# A helical minibinder against an SRPBCC family protein

A leucine at the head of a leucine-rich helix marks this site on an SRPBCC family protein from Rhodobacterales. Beside the helix lie a loop and strand bearing basic side chains. Every structure and binding outcome here was computed, and nothing was measured.

Target sequence: MEISGSQDIEAPIDFVFDEITDFDGFTRQALRRGVEVARLDDLQGPVEGMAWKTAFDFRGKRRKMRIQLTQCSRPNFLSAQSRMPGMETEFDAELVALSRTRTRLAIRFELKPQSLAARLLVQSLKLARGNLKKRLGKRLANFVKQTEERYNSAI

Starting 91-residue minibinder: MTYEELKRRLLRKMRRLKRNFYRQLRRARRRGTISPRRYRELVDDYEAALDFADGFLRDPADELSEENKREIARNLISVFDELEAKAKYAN

Predicted starting complex, target first:
């Protein structure tokens, strides 16, 4: 199952890439929400091979997920893979410079169920695909607004 | 088939599987016909499928259409049939 979204950002591609690779910022947000997050490596900067383990409670059970940055090609592309029992997920982010000060960001999530229960979950998510795309678009729009505000404050 | 009929069928399958699933897997383990890794995989999948079914049955999202509820119930029935078959086949 695939879910995707795209937005144009009024900021240079290198600035936008720095924003989408601010993994320490994303980690702090997750920790404030009570999600356990720990780095699995000692790599510095946004580079391929960076990995995290996460843990959170869902329906009375503690769930664990491993996330790994599988490609990081500044300033145009990054991808990540996540693994949890019975489910694999791929995430891609692609940036295209439309001009010196305008960037297109396209993101893609692909859900790859490996168990019967995960296949069931994905089938139920397909029934709500429109709602999921709407939620993704709203979160992406919020990210765009924040990114543009930060850029404008830095120039 | 109505959602209520599918729901009743689903509940019957869940009760049958709850009685038999671990018995079948423990039998396969004693007979040596299932690996420890395969045993854990089936147990994890069974428990996750039950958790999903229990959540769906307790609080089906009100925004789901009757047809969407029927489709989820049919998919749950199919999943439980497959789990039952896998447990028996392990022997």
């Amino acid at each position: 199952m695939e879910i995707s979204g795209s937005q144009d950002i009024e900021a240079p591609i290198d600035f936008v890439f720095d924003e989408i690779t601010d993994f320490d910022g994303f980690t702090r947000q997750a920790l404030r929400r009570g999600v356990e997050v720990a780095r699995l490596d000692d790599l510095q900067g946004p580079v391929e091979g960076m990995a995290w383990k996460t843990a959170f409670d869902f329906r009375g059970k503690r769930r664990k997920m491993r996330i790994q940055l599988t490609q990081c090609s500044r300033p145009n592309f990054l991808s990540a893979q996540s693994r949890m029992p019975g489910m694999e997920t791929e995430f891609d982010a692609e940036l295209v410079a439309l001009s010196r000060t305008r960037t297109r960001l396209a993101i893609r999530f692909e859900l790859k169920p490996q168990s019967l229960a995960a296949r069931l979950l994905v089938q139920s998510l397909k029934l709500a695909r429109g709602n999921l795309k709407k939620r993704l678009g709203k979160r992406l729009a919020n990210f765009v607004k924040q990114t543009e505000e930060r850029y404008n404050s830095a120039i | 088939m109505t959602y209520e009929e599918l729901k009743r069928r689903l509940l019957r399958k869940m009760r049958r599987l709850k009685r038999n699933f671990y018995r079948q897997l423990r039998r396969a383990r004693r007979r040596g016909t299932i690996s420890p890794r395969r045993y854990r995989e089936l147990v994890d999948d069974y428990e996750a499928a039950l958790d999903f079914a229990d959540g769906f049955l307790r609080d089906p999202a009100d925004e789901l259409s009757e047809e969407n509820k029927r489709e989820i119930a049919r998919n749950l029935i199919s999943v439980f049939d497959e789990l039952e078959a896998k447990a028996k086949y392990a022997n």

The binder's second and third helices lay against target Leu116, Leu120, Leu121 and Leu127, with acidic side chains reaching target Lys61, Arg63 and Arg119. Each variant was built on, and compared with, the best design so far, called the working design.

## N68E/K86H

For N68E/K86H, the predicted binding verdict was unfavorable. Binder Asn68 had rested against target Leu127, while binder Lys86 grazed target Leu116. The variant had no reliable pose. A new charge beside a leucine may have been costly, but the substitutions were not tested separately.

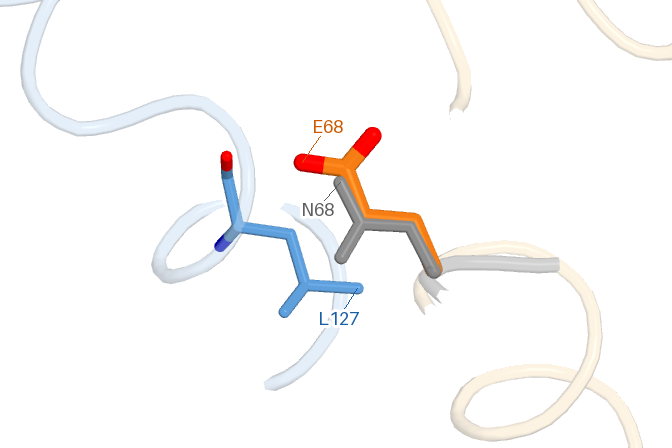
N68E overlaid on the earlier pose near target Leu127, with the old side chain gray, the new one orange and target residues blue. In every panel, a dashed line is a polar contact in that particular model; only those that persist from model to model count as bonds in the text.

## D45M/E47L/F52H

The modelled effect of D45M/E47L/F52H on binding was detrimental. Binder Asp45 had hydrogen-bonded to target Ser115 and the backbone of Leu116 and Ala117, as a carboxylate capping a helix does. Binder Glu47 had paired with target Lys61, and binder Phe52 had covered target Leu120, Leu121 and Ser124. The replacements suited none of these roles well, and no dependable pose emerged.

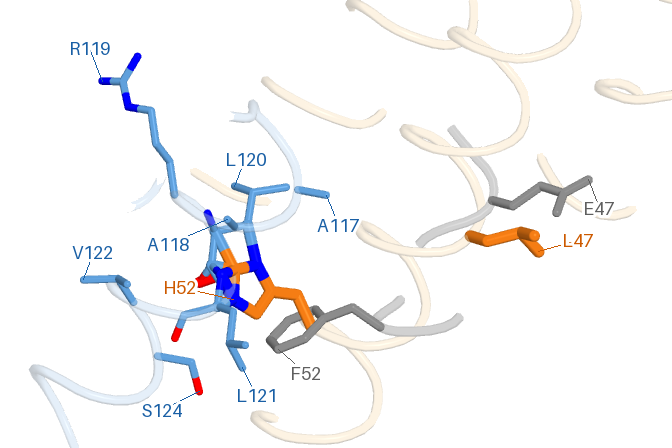
F52H and E47L, with target residues including Leu120, Leu121 and Ser124.

## D45A/D51E/F52Y

D45A/D51E/F52Y appeared to impair predicted binding, leaving the binder's placement uncertain. Alanine removed the capping carboxylate, glutamate lengthened the binder's salt-bridge partner for target Arg63, and tyrosine added a hydroxyl to the ring facing the target leucines. Any of these could have been responsible.

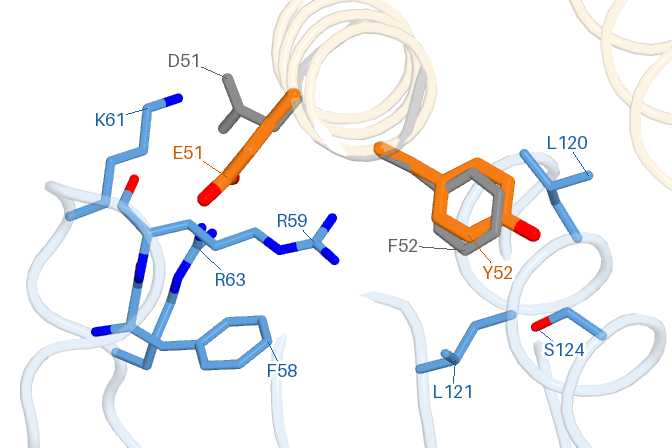
F52Y and D51E overlaid on the earlier pose, near target Arg59, Arg63, Leu120 and Leu121.

## P60Y

P60Y drew an unfavorable computed verdict. Binder Pro60 had made no persistent contact with the target, and the tyrosine variant could not be placed reliably, so the contacts offered no explanation.

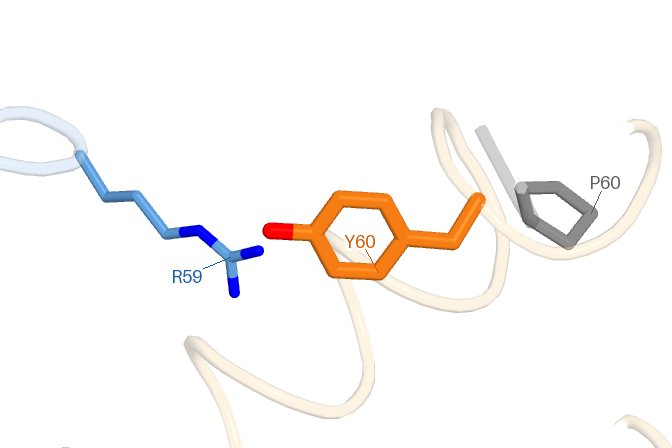
P60Y overlaid on the earlier pose, with target Arg59.

## G55H/N75E

The predicted effect of G55H/N75E was neutral. Binder Glu75 formed a salt bridge with target Arg119 and lay against Gln123, which the asparagine had only brushed. Binder position 55 traded a glancing contact with target Arg59 for one with Leu127. The pose shifted, bringing binder Phe52 against target Gln123 and Leu127 and pairing binder Glu71 with target Lys126. However, binder Leu76 left target Leu120, and binder Asp45 lost its backbone hydrogen bond to target Leu116. Gains and losses perhaps cancelled.

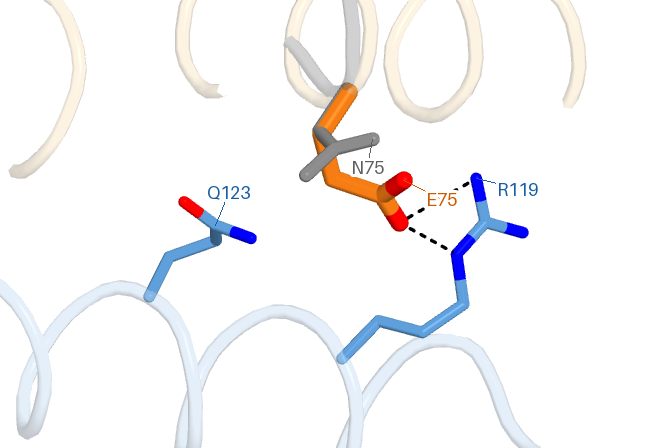
N75E beside target Arg119 and Gln123, with the old binder overlaid on the new pose.

## F52L/V79A

F52L/V79A appeared to leave modelled binding about the same. Binder Leu52 kept target Leu120 and Ser124 but gave up Leu121, while binder Ala79 retained target Leu116 and added Leu120. Binder Leu64 reached target Leu127, although the same Asp45 and Leu76 contacts lapsed as in the previous variant. Smaller nonpolar side chains seemed tolerable here.

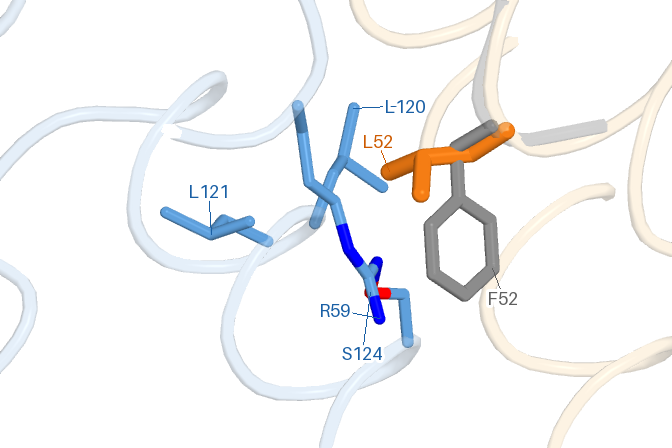
F52L near target Leu120, Leu121 and Ser124, with the old binder overlaid on the new pose.

## N68S/L76Y

For N68S/L76Y, the predicted verdict was unfavorable, with no trustworthy pose. Binder Asn68 had contacted target Leu127, and binder Leu76 had met target Leu120. Serine may have been too short, or tyrosine too bulky.

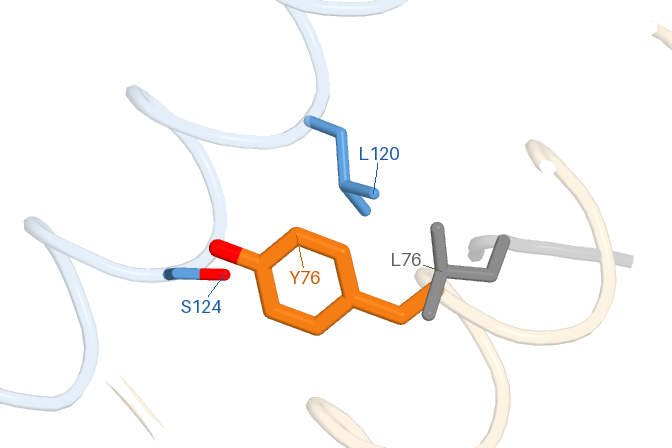
L76Y with target Leu120 and Ser124.

## V79L

The computed effect of V79L was detrimental. Binder Val79 had sat against target Leu116, and the leucine variant found no convincing pose. Since alanine had been accepted alongside F52L, limited space seemed a likelier cause than hydrophobicity.

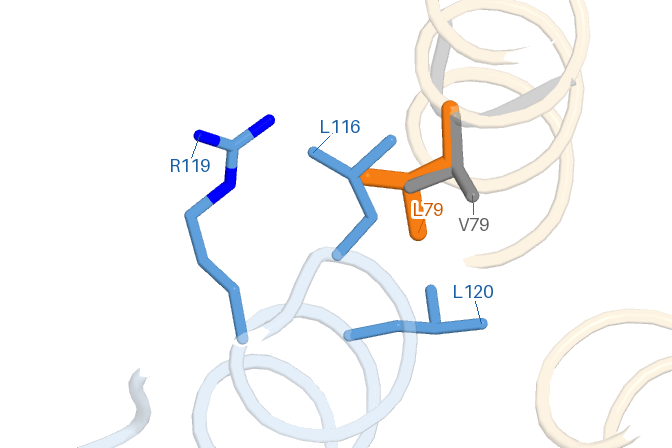
V79L overlaid on the earlier pose, near target Leu116, Arg119 and Leu120.

## A49G/E82S

A49G/E82S appeared to weaken predicted binding and left the pose unresolved. Binder Glu82 had both leaned on target Leu116 and formed a salt bridge with Arg119, for which serine lacks the reach and charge. Binder Ala49 had only skimmed target Ala117, but glycine could have loosened its helix.

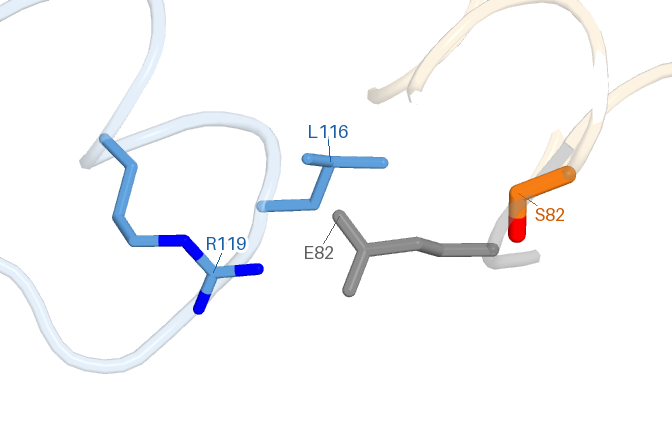
E82S with target Leu116 and Arg119.

## A48G/P60Y/N75E

For A48G/P60Y/N75E, the predicted verdict was strongly favorable, and this became the working design. Binder Glu75 paired with target Arg119 and lay across Leu120 and Gln123, which binder Ile72 now also reached. Binder Tyr60 lightly touched target Ser124, and binder Gly48 stayed marginal at target Ala117. The salt bridge was the clearest addition, yet N75E had been neutral with G55H, and P60Y unfavorable alone. The gain could be credited only to the combination.

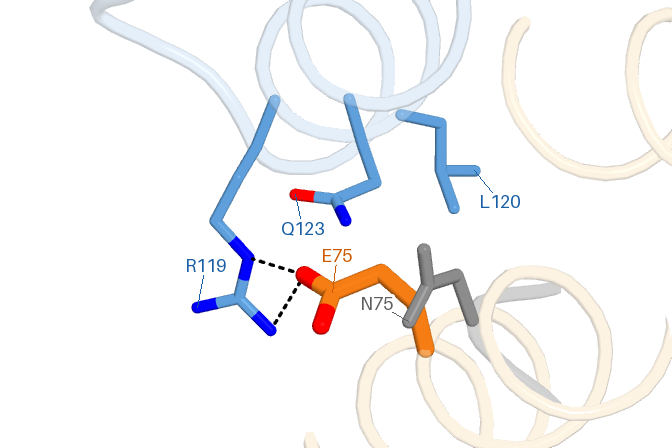
N75E with target Arg119, Leu120 and Gln123.

## A49R/F52W/Y60F

The modelled effect of A49R/F52W/Y60F was severely detrimental, and no reliable pose remained. Binder Ala49 had sat close to target Ala117 and Leu120, and binder Phe52 against target Leu120 and Ser124, so larger replacements may have crowded the helix. The binder's ring at position 60, near target Ser124, also lost its hydroxyl.

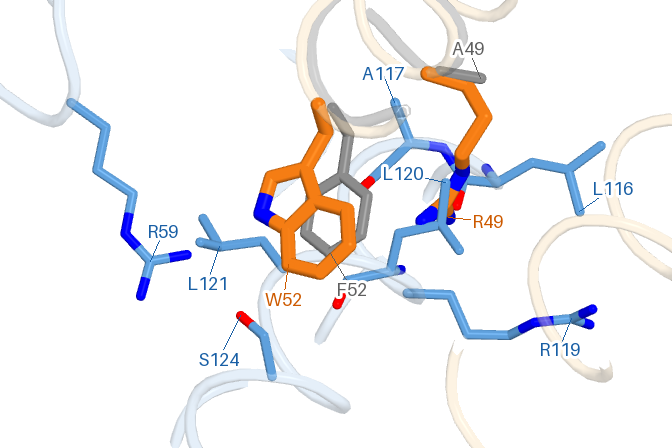
F52W and A49R overlaid on the earlier pose, near target Ala117, Leu120, Leu121 and Ser124.

## I72M

I72M appeared to improve predicted binding and was carried forward. Binder Met72 kept the isoleucine's contacts with target Gln123, Ser124 and Leu127 and added Leu120. Its longer, unbranched side chain probably followed the helix surface better. The gain came even though binder Asp45 lost its hydrogen bond to target Ser115 and binder Glu75 left target Leu120.

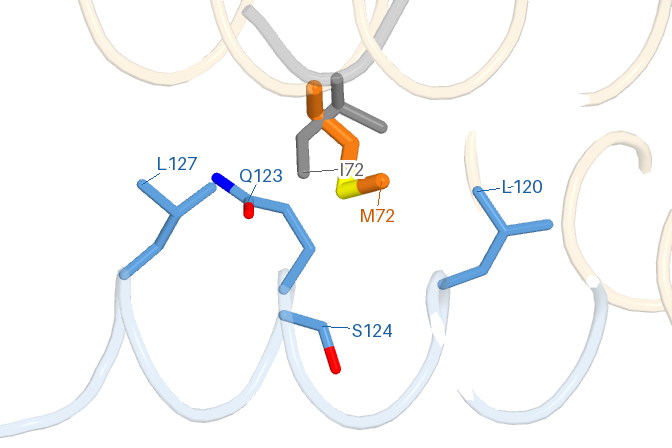
I72M with target Leu120, Gln123, Ser124 and Leu127.

## F52I/L76M

F52I/L76M received a neutral computed verdict and was not retained. Binder Ile52 held target Leu120 and Leu121 but lost Ser124, while binder Met76 took over the leucine's contact with target Leu120. Elsewhere, binder Asp45 regained its hydrogen bond to target Ser115 and binder Ala49 settled against target Ala117, but binder Met72 withdrew from target Leu120. Nonpolar replacements again seemed acceptable.

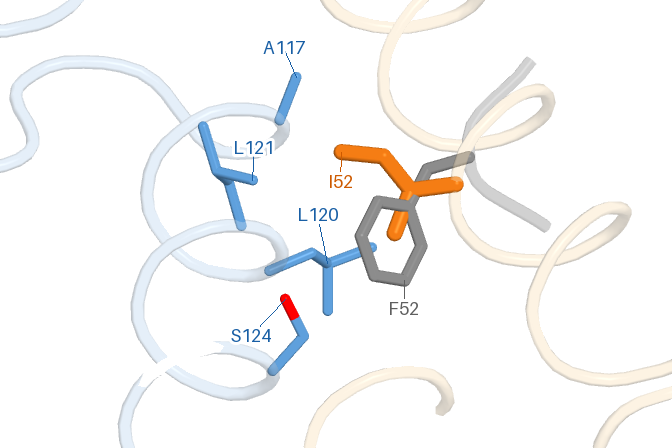
F52I with target Ala117, Leu120, Leu121 and Ser124.

## D45E/F52H/N68Q

The predicted effect of D45E/F52H/N68Q was strongly detrimental. Binder Glu45 kept the backbone hydrogen bond to target Leu116 but lost Ala117 and Ser115. Binder His52 retained only target Leu120, whereas binder Gln68 still met target Leu127. Binder Met72, Lys86 and Glu71 also lost contacts, with target Leu120, Leu116 and Gln123 respectively. An overlong cap and a polar ring among leucines were both plausible causes.

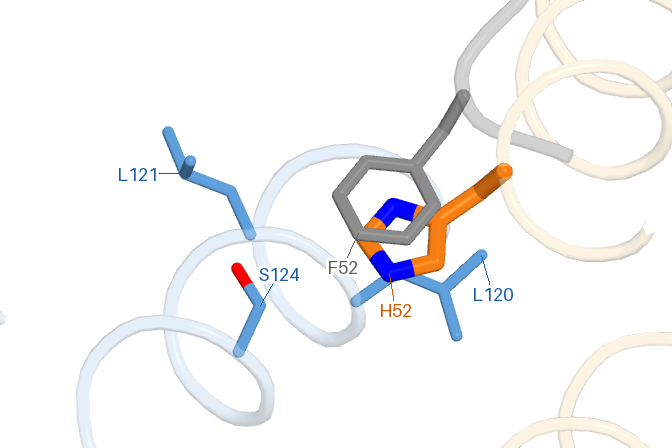
F52H with target Leu120, Leu121 and Ser124.

## G55H/K86L

G55H/K86L appeared to strengthen modelled binding and became the working design. Binder His55 lay against target Arg59 and Gly60, where glycine had made no lasting contact, and binder Phe52 also reached Arg59. Binder Leu86 touched target Leu116 less than the lysine had, and binder Glu71 lost its hydrogen bond to target Gln123. Engaging the loop may have supplied the gain, although G55H was never isolated and had sat differently in the earlier, neutral variant.

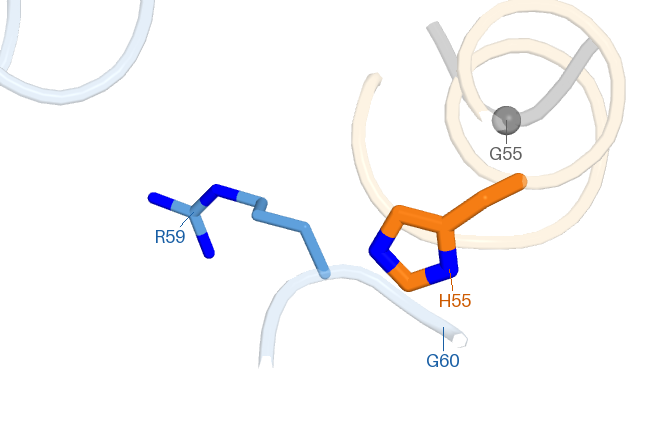
G55H with target Arg59 and Gly60.

## E63K

For E63K, the predicted verdict was unfavorable. Binder Glu63 had just brushed target Arg59, and lysine made no sustained contact. Reversing the charge near an arginine may have turned a weak attraction into repulsion.

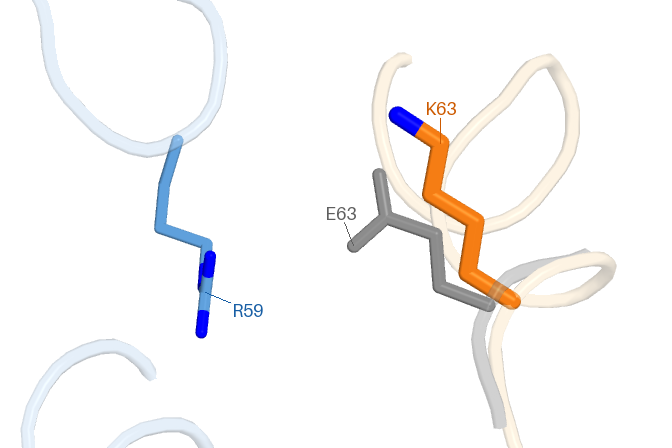
E63K with target Arg59.

## What this target wants

The best design carried A48G/G55H/P60Y/I72M/N75E/K86L. It was predicted to bind far better than the start, with a confidently modelled interface.

Final sequence: MTYEELKRRLLRKMRRLKRNFYRQLRRARRRGTISPRRYRELVDDYEGALDFADHFLRDYADELSEENKREMARELISVFDELEALAKYAN

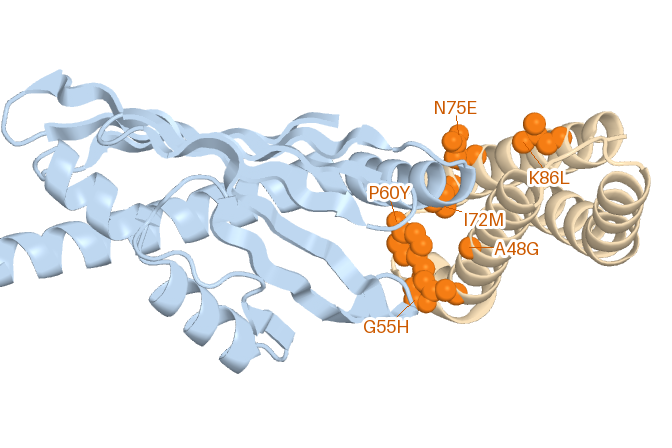
The final complex, with the target pale blue, the binder pale orange and side chains that differ from the start as orange spheres.

The predictions favored a close-fitting nonpolar face along the target helix. Binder Phe52, Met72 and Leu76 surrounded target Leu120, while binder Val79 and Leu83 covered target Leu116. Methionine was preferred over isoleucine at binder position 72, position 52 accepted leucine or isoleucine, and position 79 suited a small side chain.

Polar contacts framed that face. Binder Asp45 capped the target helix, binder Glu75, Ser78 and Glu82 engaged target Arg119, and binder Asp51 paired with target Lys61. Binder His55 and Tyr60 lay against target Arg59, with Tyr60 also hydrogen-bonding to the backbone of target Ser124.

The clearest binder substitutions to avoid were leucine at 79 and lysine at 63. The predictions also leaned against replacing Asp45 or Glu82 and against histidine, tyrosine or tryptophan at 52, although those substitutions were only seen in combination with others.